Editing a minibinder against RsfS

The target was the ribosomal silencing factor RsfS from Halalkalibacterium halodurans.

Target sequence: MSNQELLQLAVNAVDDKKAEQVVALNMKGISLIADFFLICHGNSEKQVQAIAHELKKVAQEQGIEIKRLEGYEQARWVLIDLGDVVVHVFHKDERAYYNLEKLWGDAPTVELEGVIS

Starting binder sequence: NKIERLKRIIEFFKSNNIIAAILAEAIIKSKEKGDNEAFSLFISDLRKIAEEGSPELKESAKEFIELIEQ

Modelled complex:
Amino acid sequence: MSNQELLQLAVNAVDDKKAEQVVALNMKGISLIADFFLICHGNSEKQVQAIAHELKKVAQEQGIEIKRLEGYEQARWVLIDLGDVVVHVFHKDERAYYNLEKLWGDAPTVELEGVIS
Amino acid sequence: NKIERLKRIIEFFKSNNIIAAILAEAIIKSKEKGDNEAFSLFISDLRKIAEEGSPELKESAKEFIELIEQ
């Protein structure tokens, strides 16, 4: 599966659980961690968990290795490492607090097909 | 050299604690941008995670912080 296909799969999964403000940053040449950061939020800890759980479920169904999943219980910043794509599922308050998009404002955003945030 | 050591520590973090890896890159970026408030926030969070982690994670976080604060 290409890194673009992996990104689109992750986008569709988080969108299915109503993740808000879904943004993909192209981190190639910027990060050692992944080719893409996918950043989104939920408005409650329960919604954050539902989003992260759906992505985990979809990845497992497609035979995609989840290398790490961290922060699920606290549900303020859940990180899901899919290899070429690292997904950040924030609680809305934590997203505003850490403001990673501003920090990496020089990273190009990736246009996402079929997703309206 | 310093840059190579920082990269090796980030690769270790990625394999052992993805939040630590993200925080490490955020620390570097905030220092580059001169955002002292963000830098201090990310350092504090990395320390908290390391305190709950393996001895190797704790030692790697210590080395990372020492290198970045030089």

All structures and binding effects described here were computed, and none was measured.

The first round tried I19→N + E25→F + K29→L, and predicted binding was far weaker than for the starting design, which remained the reference. Originally, binder I19 had touched target E70 and L79, binder E25 had hydrogen-bonded to target S31 and the L32 backbone, and binder K29 had formed a salt bridge with target D106. The edited binder could not be placed reliably, so there were no new contacts to read, and no single edit could be blamed.

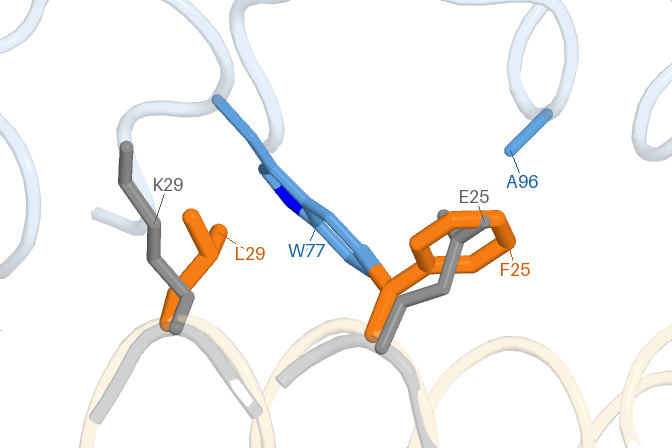
E25→F and K29→L with target W77 and A96, the old binder overlaid on the new pose, with old side chains gray, new ones orange and target residues blue. These views use one predicted model apiece and draw its polar contacts as dashes; the description keeps to bonds found in a majority of the models.

Round two made the edit I22→V, which came out ahead in the prediction and became the reference. On the binder's second helix, isoleucine had rested against target I33, F37, W77, L79 and H88. Valine, one carbon smaller, kept all of these except F37. This largely hydrophobic patch accepted the shorter branched side chain, although the contacts did not explain the gain.

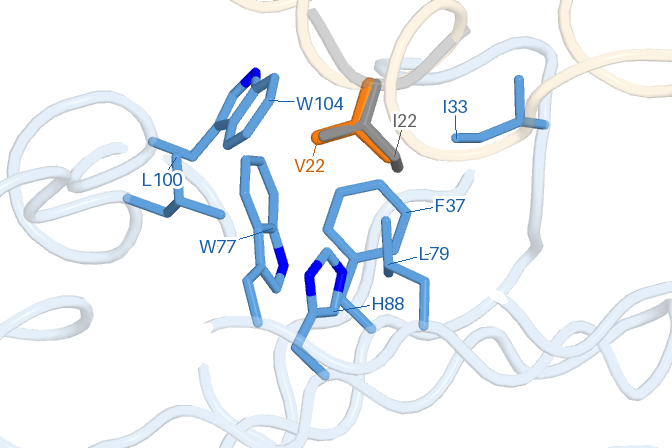
I22→V among target I33, F37, W77, L79 and H88.

With I10→Y in round three, the binder was predicted to bind more weakly. Isoleucine on the first helix had leaned on target L32, while tyrosine touched both L32 and I33 and hydrogen-bonded to their backbone. However, binder K7 lost target L32, binder E25 lost target W104, and binder K14 moved its backbone bond from target I33 to L32. Fitting the ring may have cost its neighbours more than it contributed.

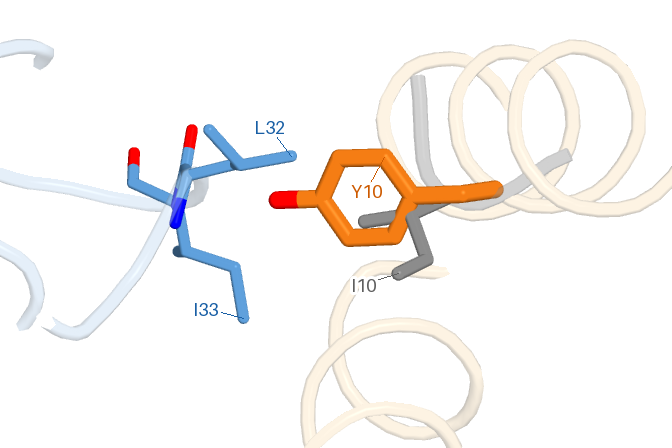
I10→Y beside target L32 and I33.

Round four's I18→V + I19→T was predicted to be advantageous, and both edits were carried forward. These positions, at the start of the binder's second helix, kept their backbone hydrogen bonds to target E70. Valine added contact with target D81, and threonine made a further hydrogen bond to E70 while staying against target W77 and L79. Its hydroxyl and methyl groups plausibly suited this border between polar and hydrophobic surface, but the credit belonged to the pair.

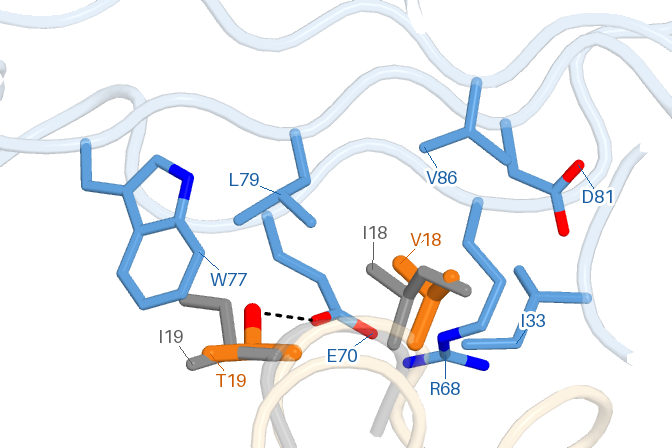
I18→V and I19→T with target R68, E70, W77, L79 and D81.

In round five, V18→E came out behind in the prediction. Like valine, the glutamate lay against target R68, L79 and D81, but it brought a negative charge close to that of D81. Binder T19 and V22 also lost touch with target L79. Charge repulsion was a likely cause, perhaps compounded by looser packing nearby.

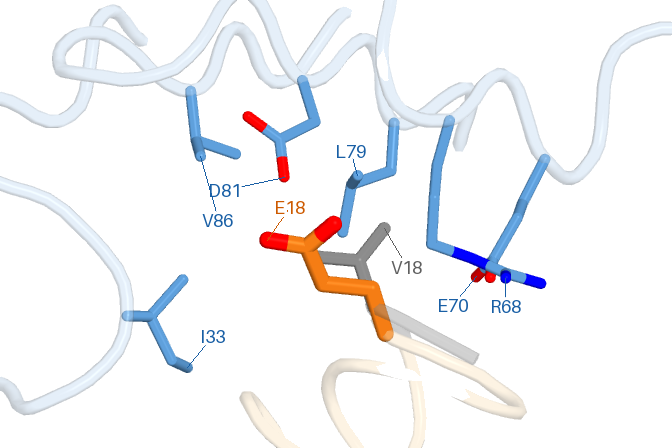
V18→E with target I33, R68, E70, L79 and D81.

Round six tried K14→A, and predicted binding hardly changed, so the reference stood. The lysine, on the first helix, had touched target I33 and hydrogen-bonded to the backbones of I33 and G83. Alanine only grazed target R68 and D81. Those bonds apparently added little overall, as can happen when a flexible side chain is equally well satisfied by water.

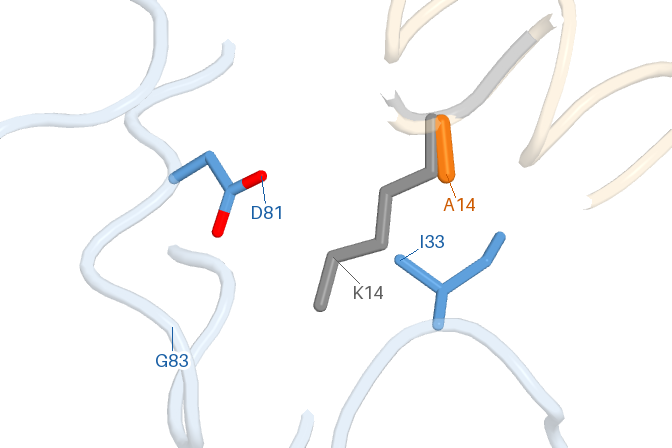
K14→A near target I33, D81 and G83.

Predicted binding was weaker after E25→M in round seven. Methionine, in the middle of the second helix, still touched target S31 and W104, but it lacked the glutamate's hydrogen bonds to target S31 and the L32 backbone, as well as its contact with I33. This suggested that the site needed a good hydrogen-bond acceptor, and that similar length was not enough.

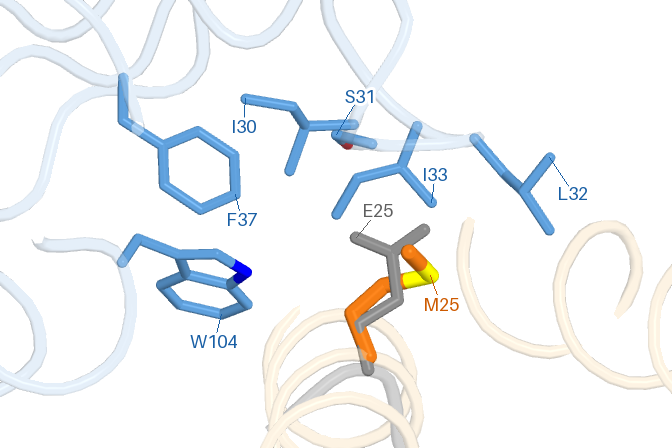
E25→M with target S31, L32, I33 and W104.

The edit in round eight, K29→W, was predicted to be tolerated, with no gain, and was not kept. Both side chains reached from the second helix to target L103 and W104. Tryptophan gave up the salt bridge to target D106 and added contact with target I30. Wider hydrophobic contact may have offset the lost charge pair, though packing also shifted elsewhere.

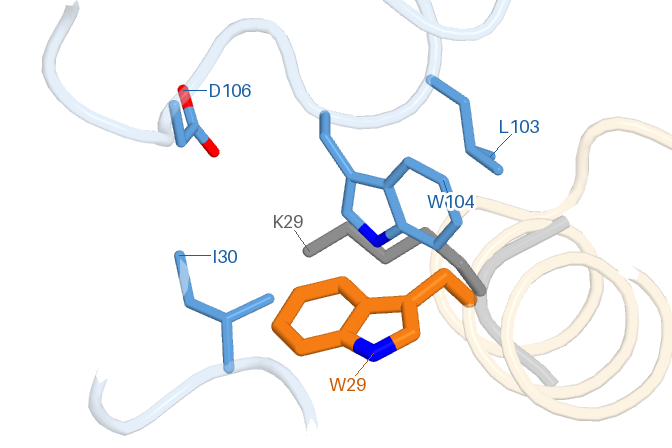
K29→W with target I30, L103, W104 and D106.

Round nine combined V22→N + F42→M, and the design was predicted to bind more weakly. Asparagine hydrogen-bonded to target H88 but lost valine's contacts with target W77 and L79. On the third helix, methionine retained target Y98 but no longer reached L103 as phenylalanine had. Either a polar amide in a greasy patch or the missing aromatic ring could have been responsible.

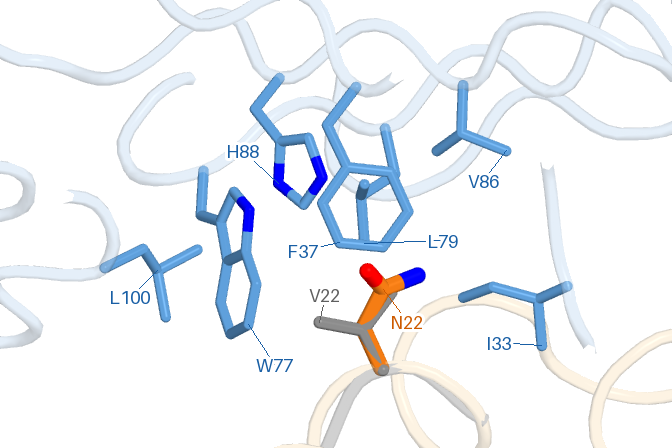
V22→N among target I33, W77, L79 and H88.

In round ten, N17→K came out level with the reference in the prediction and was set aside. The asparagine, in the loop before the binder's second helix, had only brushed target R68 and E70. Lysine settled against E70 without forming a salt bridge, while binder V18 lost its packing there. The result looked like one contact traded for another.

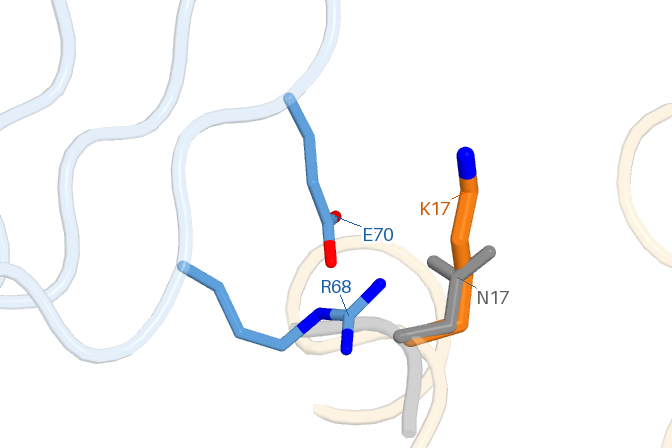
N17→K beside target R68 and E70.

Round eleven brought E11→L + A38→Y + D45→E, and predicted binding was slightly stronger, making this the reference. On the first helix, leucine packed against target L32, which glutamate had scarcely reached. On the third, tyrosine met target Y98 where alanine had made no lasting contact, and E45 preserved the aspartate's packing and hydrogen bond with that same ring. Binder K14 gained a salt bridge to target D81, although binder V18 and V22 lost some hydrophobic contact. Extra coverage by the flanking helices may have helped, but no edit was tested alone.

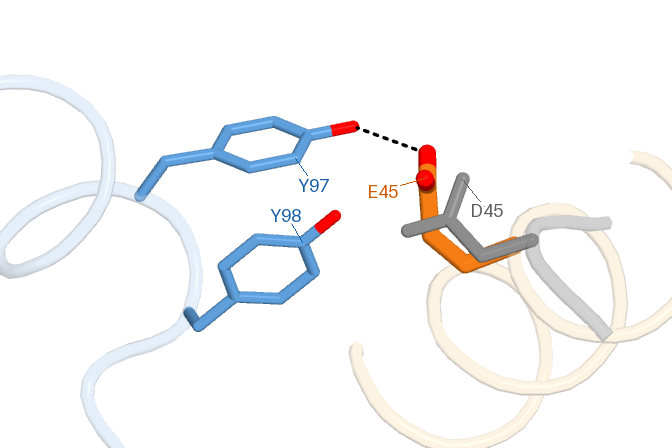
D45→E with target Y97 and Y98.

Next, in round twelve, K14→Y + V18→W + Y38→F came out far behind in the prediction. Tyrosine replaced the lysine's salt bridge to target D81 with a hydrogen bond and dropped its bonds to the target backbone. Tryptophan reached beyond valine's footprint to target I33, L79 and V86, and phenylalanine left target Y98 for N99, K102 and L103. Meanwhile, binder N16 lost its backbone bond to target R68, and binder A21 lost target I33. Large rings at 14 and 18 may have crowded the same region, despite the contacts they made.

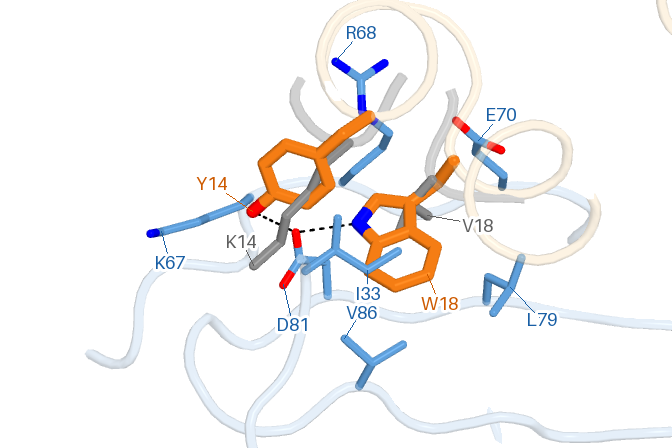
V18→W and K14→Y with target I33, R68, L79, D81 and V86.

Round thirteen's Y38→K + E45→A left predicted binding about the same, and the reference was retained. Both old side chains had touched target Y98. Lysine now hydrogen-bonded to the backbones of target Y97 and Y98, while alanine lost the glutamate's hydrogen bond and made only faint contact. Either the effects cancelled or neither position mattered much.

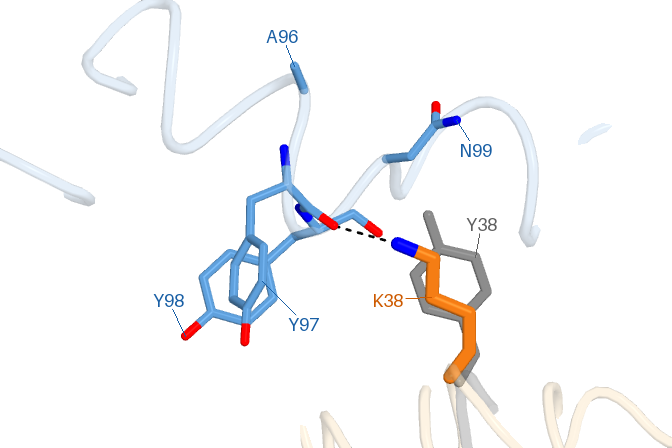
Y38→K with target A96, Y97, Y98 and N99.

For K7→W + T19→R, in round fourteen, the prediction was essentially unchanged, and neither edit was adopted. Tryptophan lay on target L32 as lysine had. Arginine kept the backbone bond to target E70 and the packing on W77 and L79, but exchanged threonine's additional E70 bond for one to the W77 backbone. Position 19 seemed able to take quite different side chains while those shared contacts survived.

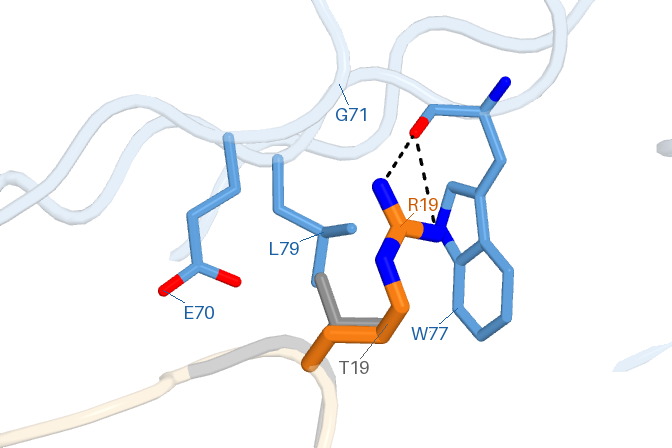
T19→R with target E70, G71, W77 and L79.

Round fifteen tested E25→V, which was predicted to be severely damaging. No reliable bound arrangement emerged. Valine's short, nonpolar side chain could not supply the glutamate's hydrogen bonds to target S31 and the L32 backbone, and its branching is less favourable in a helix. Together with the methionine result, this pointed to binder E25 as an anchor, whose removal might also have contributed in round one.

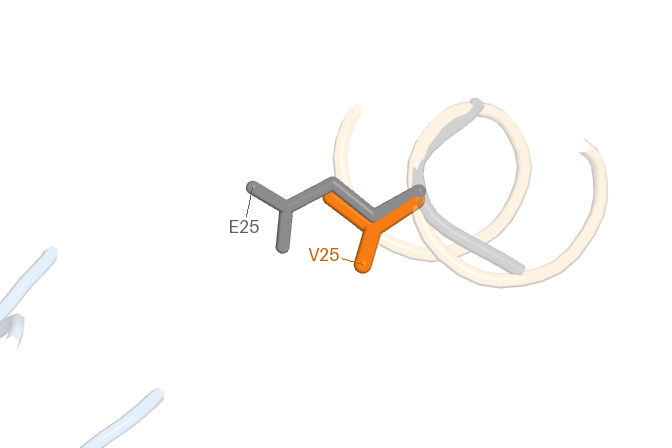
E25→V, with the old binder overlaid on the new pose and no target residue near enough to be drawn.

In round sixteen, V22→I was predicted to be neutral, so valine stayed. By then valine touched only target W77 and H88, and isoleucine recovered I33, F37 and L79, while binder L11 lost target L32. The fuller packing brought no net benefit. Valine's predicted advantage in round two therefore seemed to depend on the surrounding sequence.

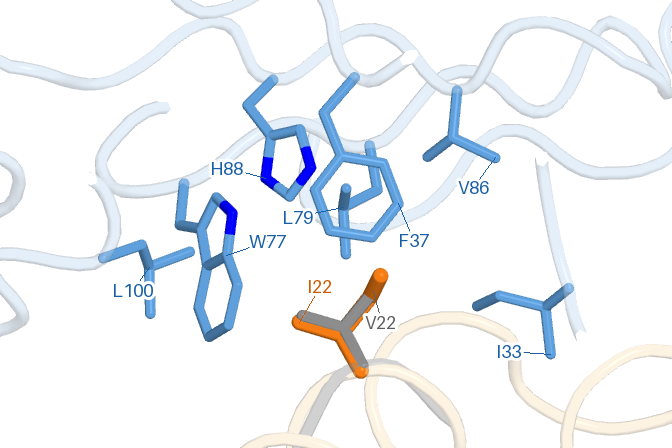
V22→I among target I33, F37, W77, L79 and H88.

The edit N17→H in round seventeen made no appreciable difference to predicted binding and was not retained. Histidine touched and hydrogen-bonded to target E70, which asparagine had merely skimmed, while binder L11 slipped off target L32. As with lysine, closer contact from this loop appeared to be worth little.

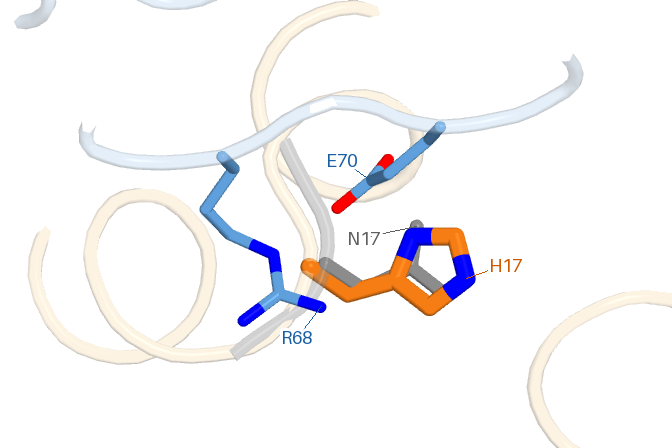
N17→H beside target R68 and E70.

Round eighteen paired V18→N + L41→M, and predicted binding weakened. Asparagine hydrogen-bonded to target D81 and touched L79, but gave up valine's packing on target R68 and E70. On the third helix, methionine held target Y97 but lost leucine's contact with Y98. The new hydrogen bond may not have repaid the cost of taking an amide out of water, although the edits could not be separated.

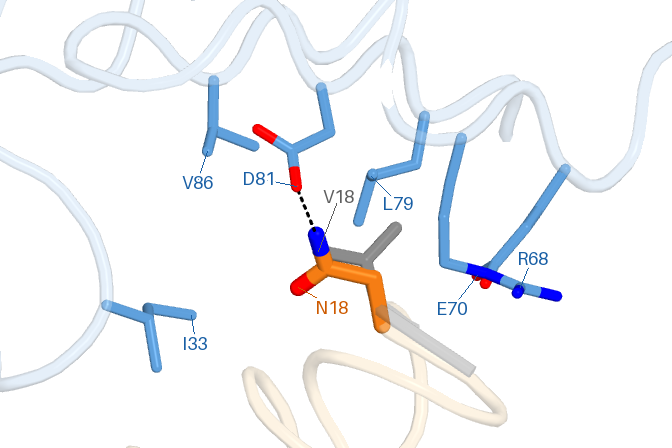
V18→N with target R68, E70, L79 and D81.

In round nineteen, N17→T + E32→Q + Y38→L finished about even in the prediction, leaving the reference in place. Threonine stayed at the fringe of target R68 and E70, like asparagine, and binder position 32 made no steady contact in either form. Leucine only grazed target Y98, where tyrosine had packed, again suggesting that this ring at binder position 38 was dispensable.

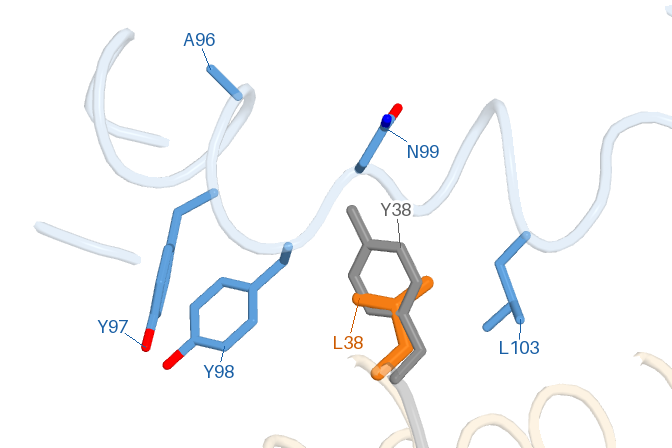
Y38→L with target Y97, Y98 and L103.

The best design overall was the one from round eleven. It carried E11→L + I18→V + I19→T + I22→V + A38→Y + D45→E and was predicted to bind far more tightly than the starting design, with a confidently modelled interface.

Final binder sequence: NKIERLKRIILFFKSNNVTAAVLAEAIIKSKEKGDNEYFSLFISELRKIAEEGSPELKESAKEFIELIEQ

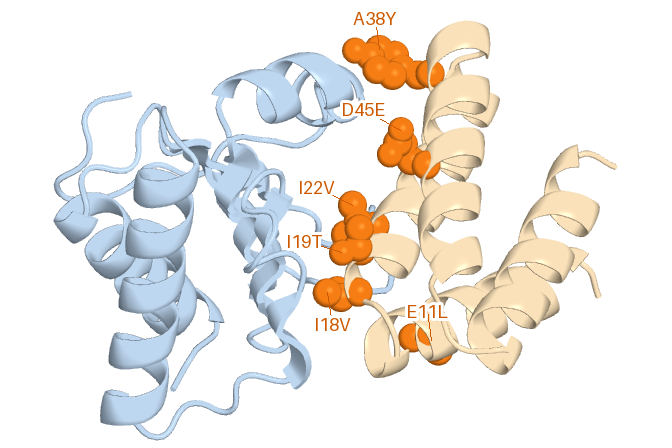
The whole final complex, with the target pale blue, the binder pale orange and the side chains that differ from the start shown as orange spheres.

So what did this target want from a binder? The predictions favoured an interface centred on the binder's second helix, above all a glutamate at 25 bonded to target S31 and the L32 backbone. Every design that replaced it fell behind. They also favoured a compact valine at binder 18, paired with threonine at 19, both holding target E70 through backbone hydrogen bonds, though arginine was tolerated at 19. At binder 22, a branched hydrophobic residue, valine or isoleucine, suited the patch around target W77 and H88.

On the flanks, the favoured designs kept binder I10 against target L32, and binder L41 and F42 against the surface around target Y98, though these last two were only ever changed alongside other edits. Binder positions 7, 17, 29, 32, 38 and 45 accepted substitutions, and 14 accepted alanine. The predictions argued against a negative charge at binder 18 beside target D81, a tyrosine at binder 10 and nonpolar residues at 25. Less certainly, because the edits came in groups, they disfavoured amides at 18 or 22 and bulky rings at 14 and 18 together. An added contact or hydrogen bond was, by itself, a poor guide to stronger predicted binding.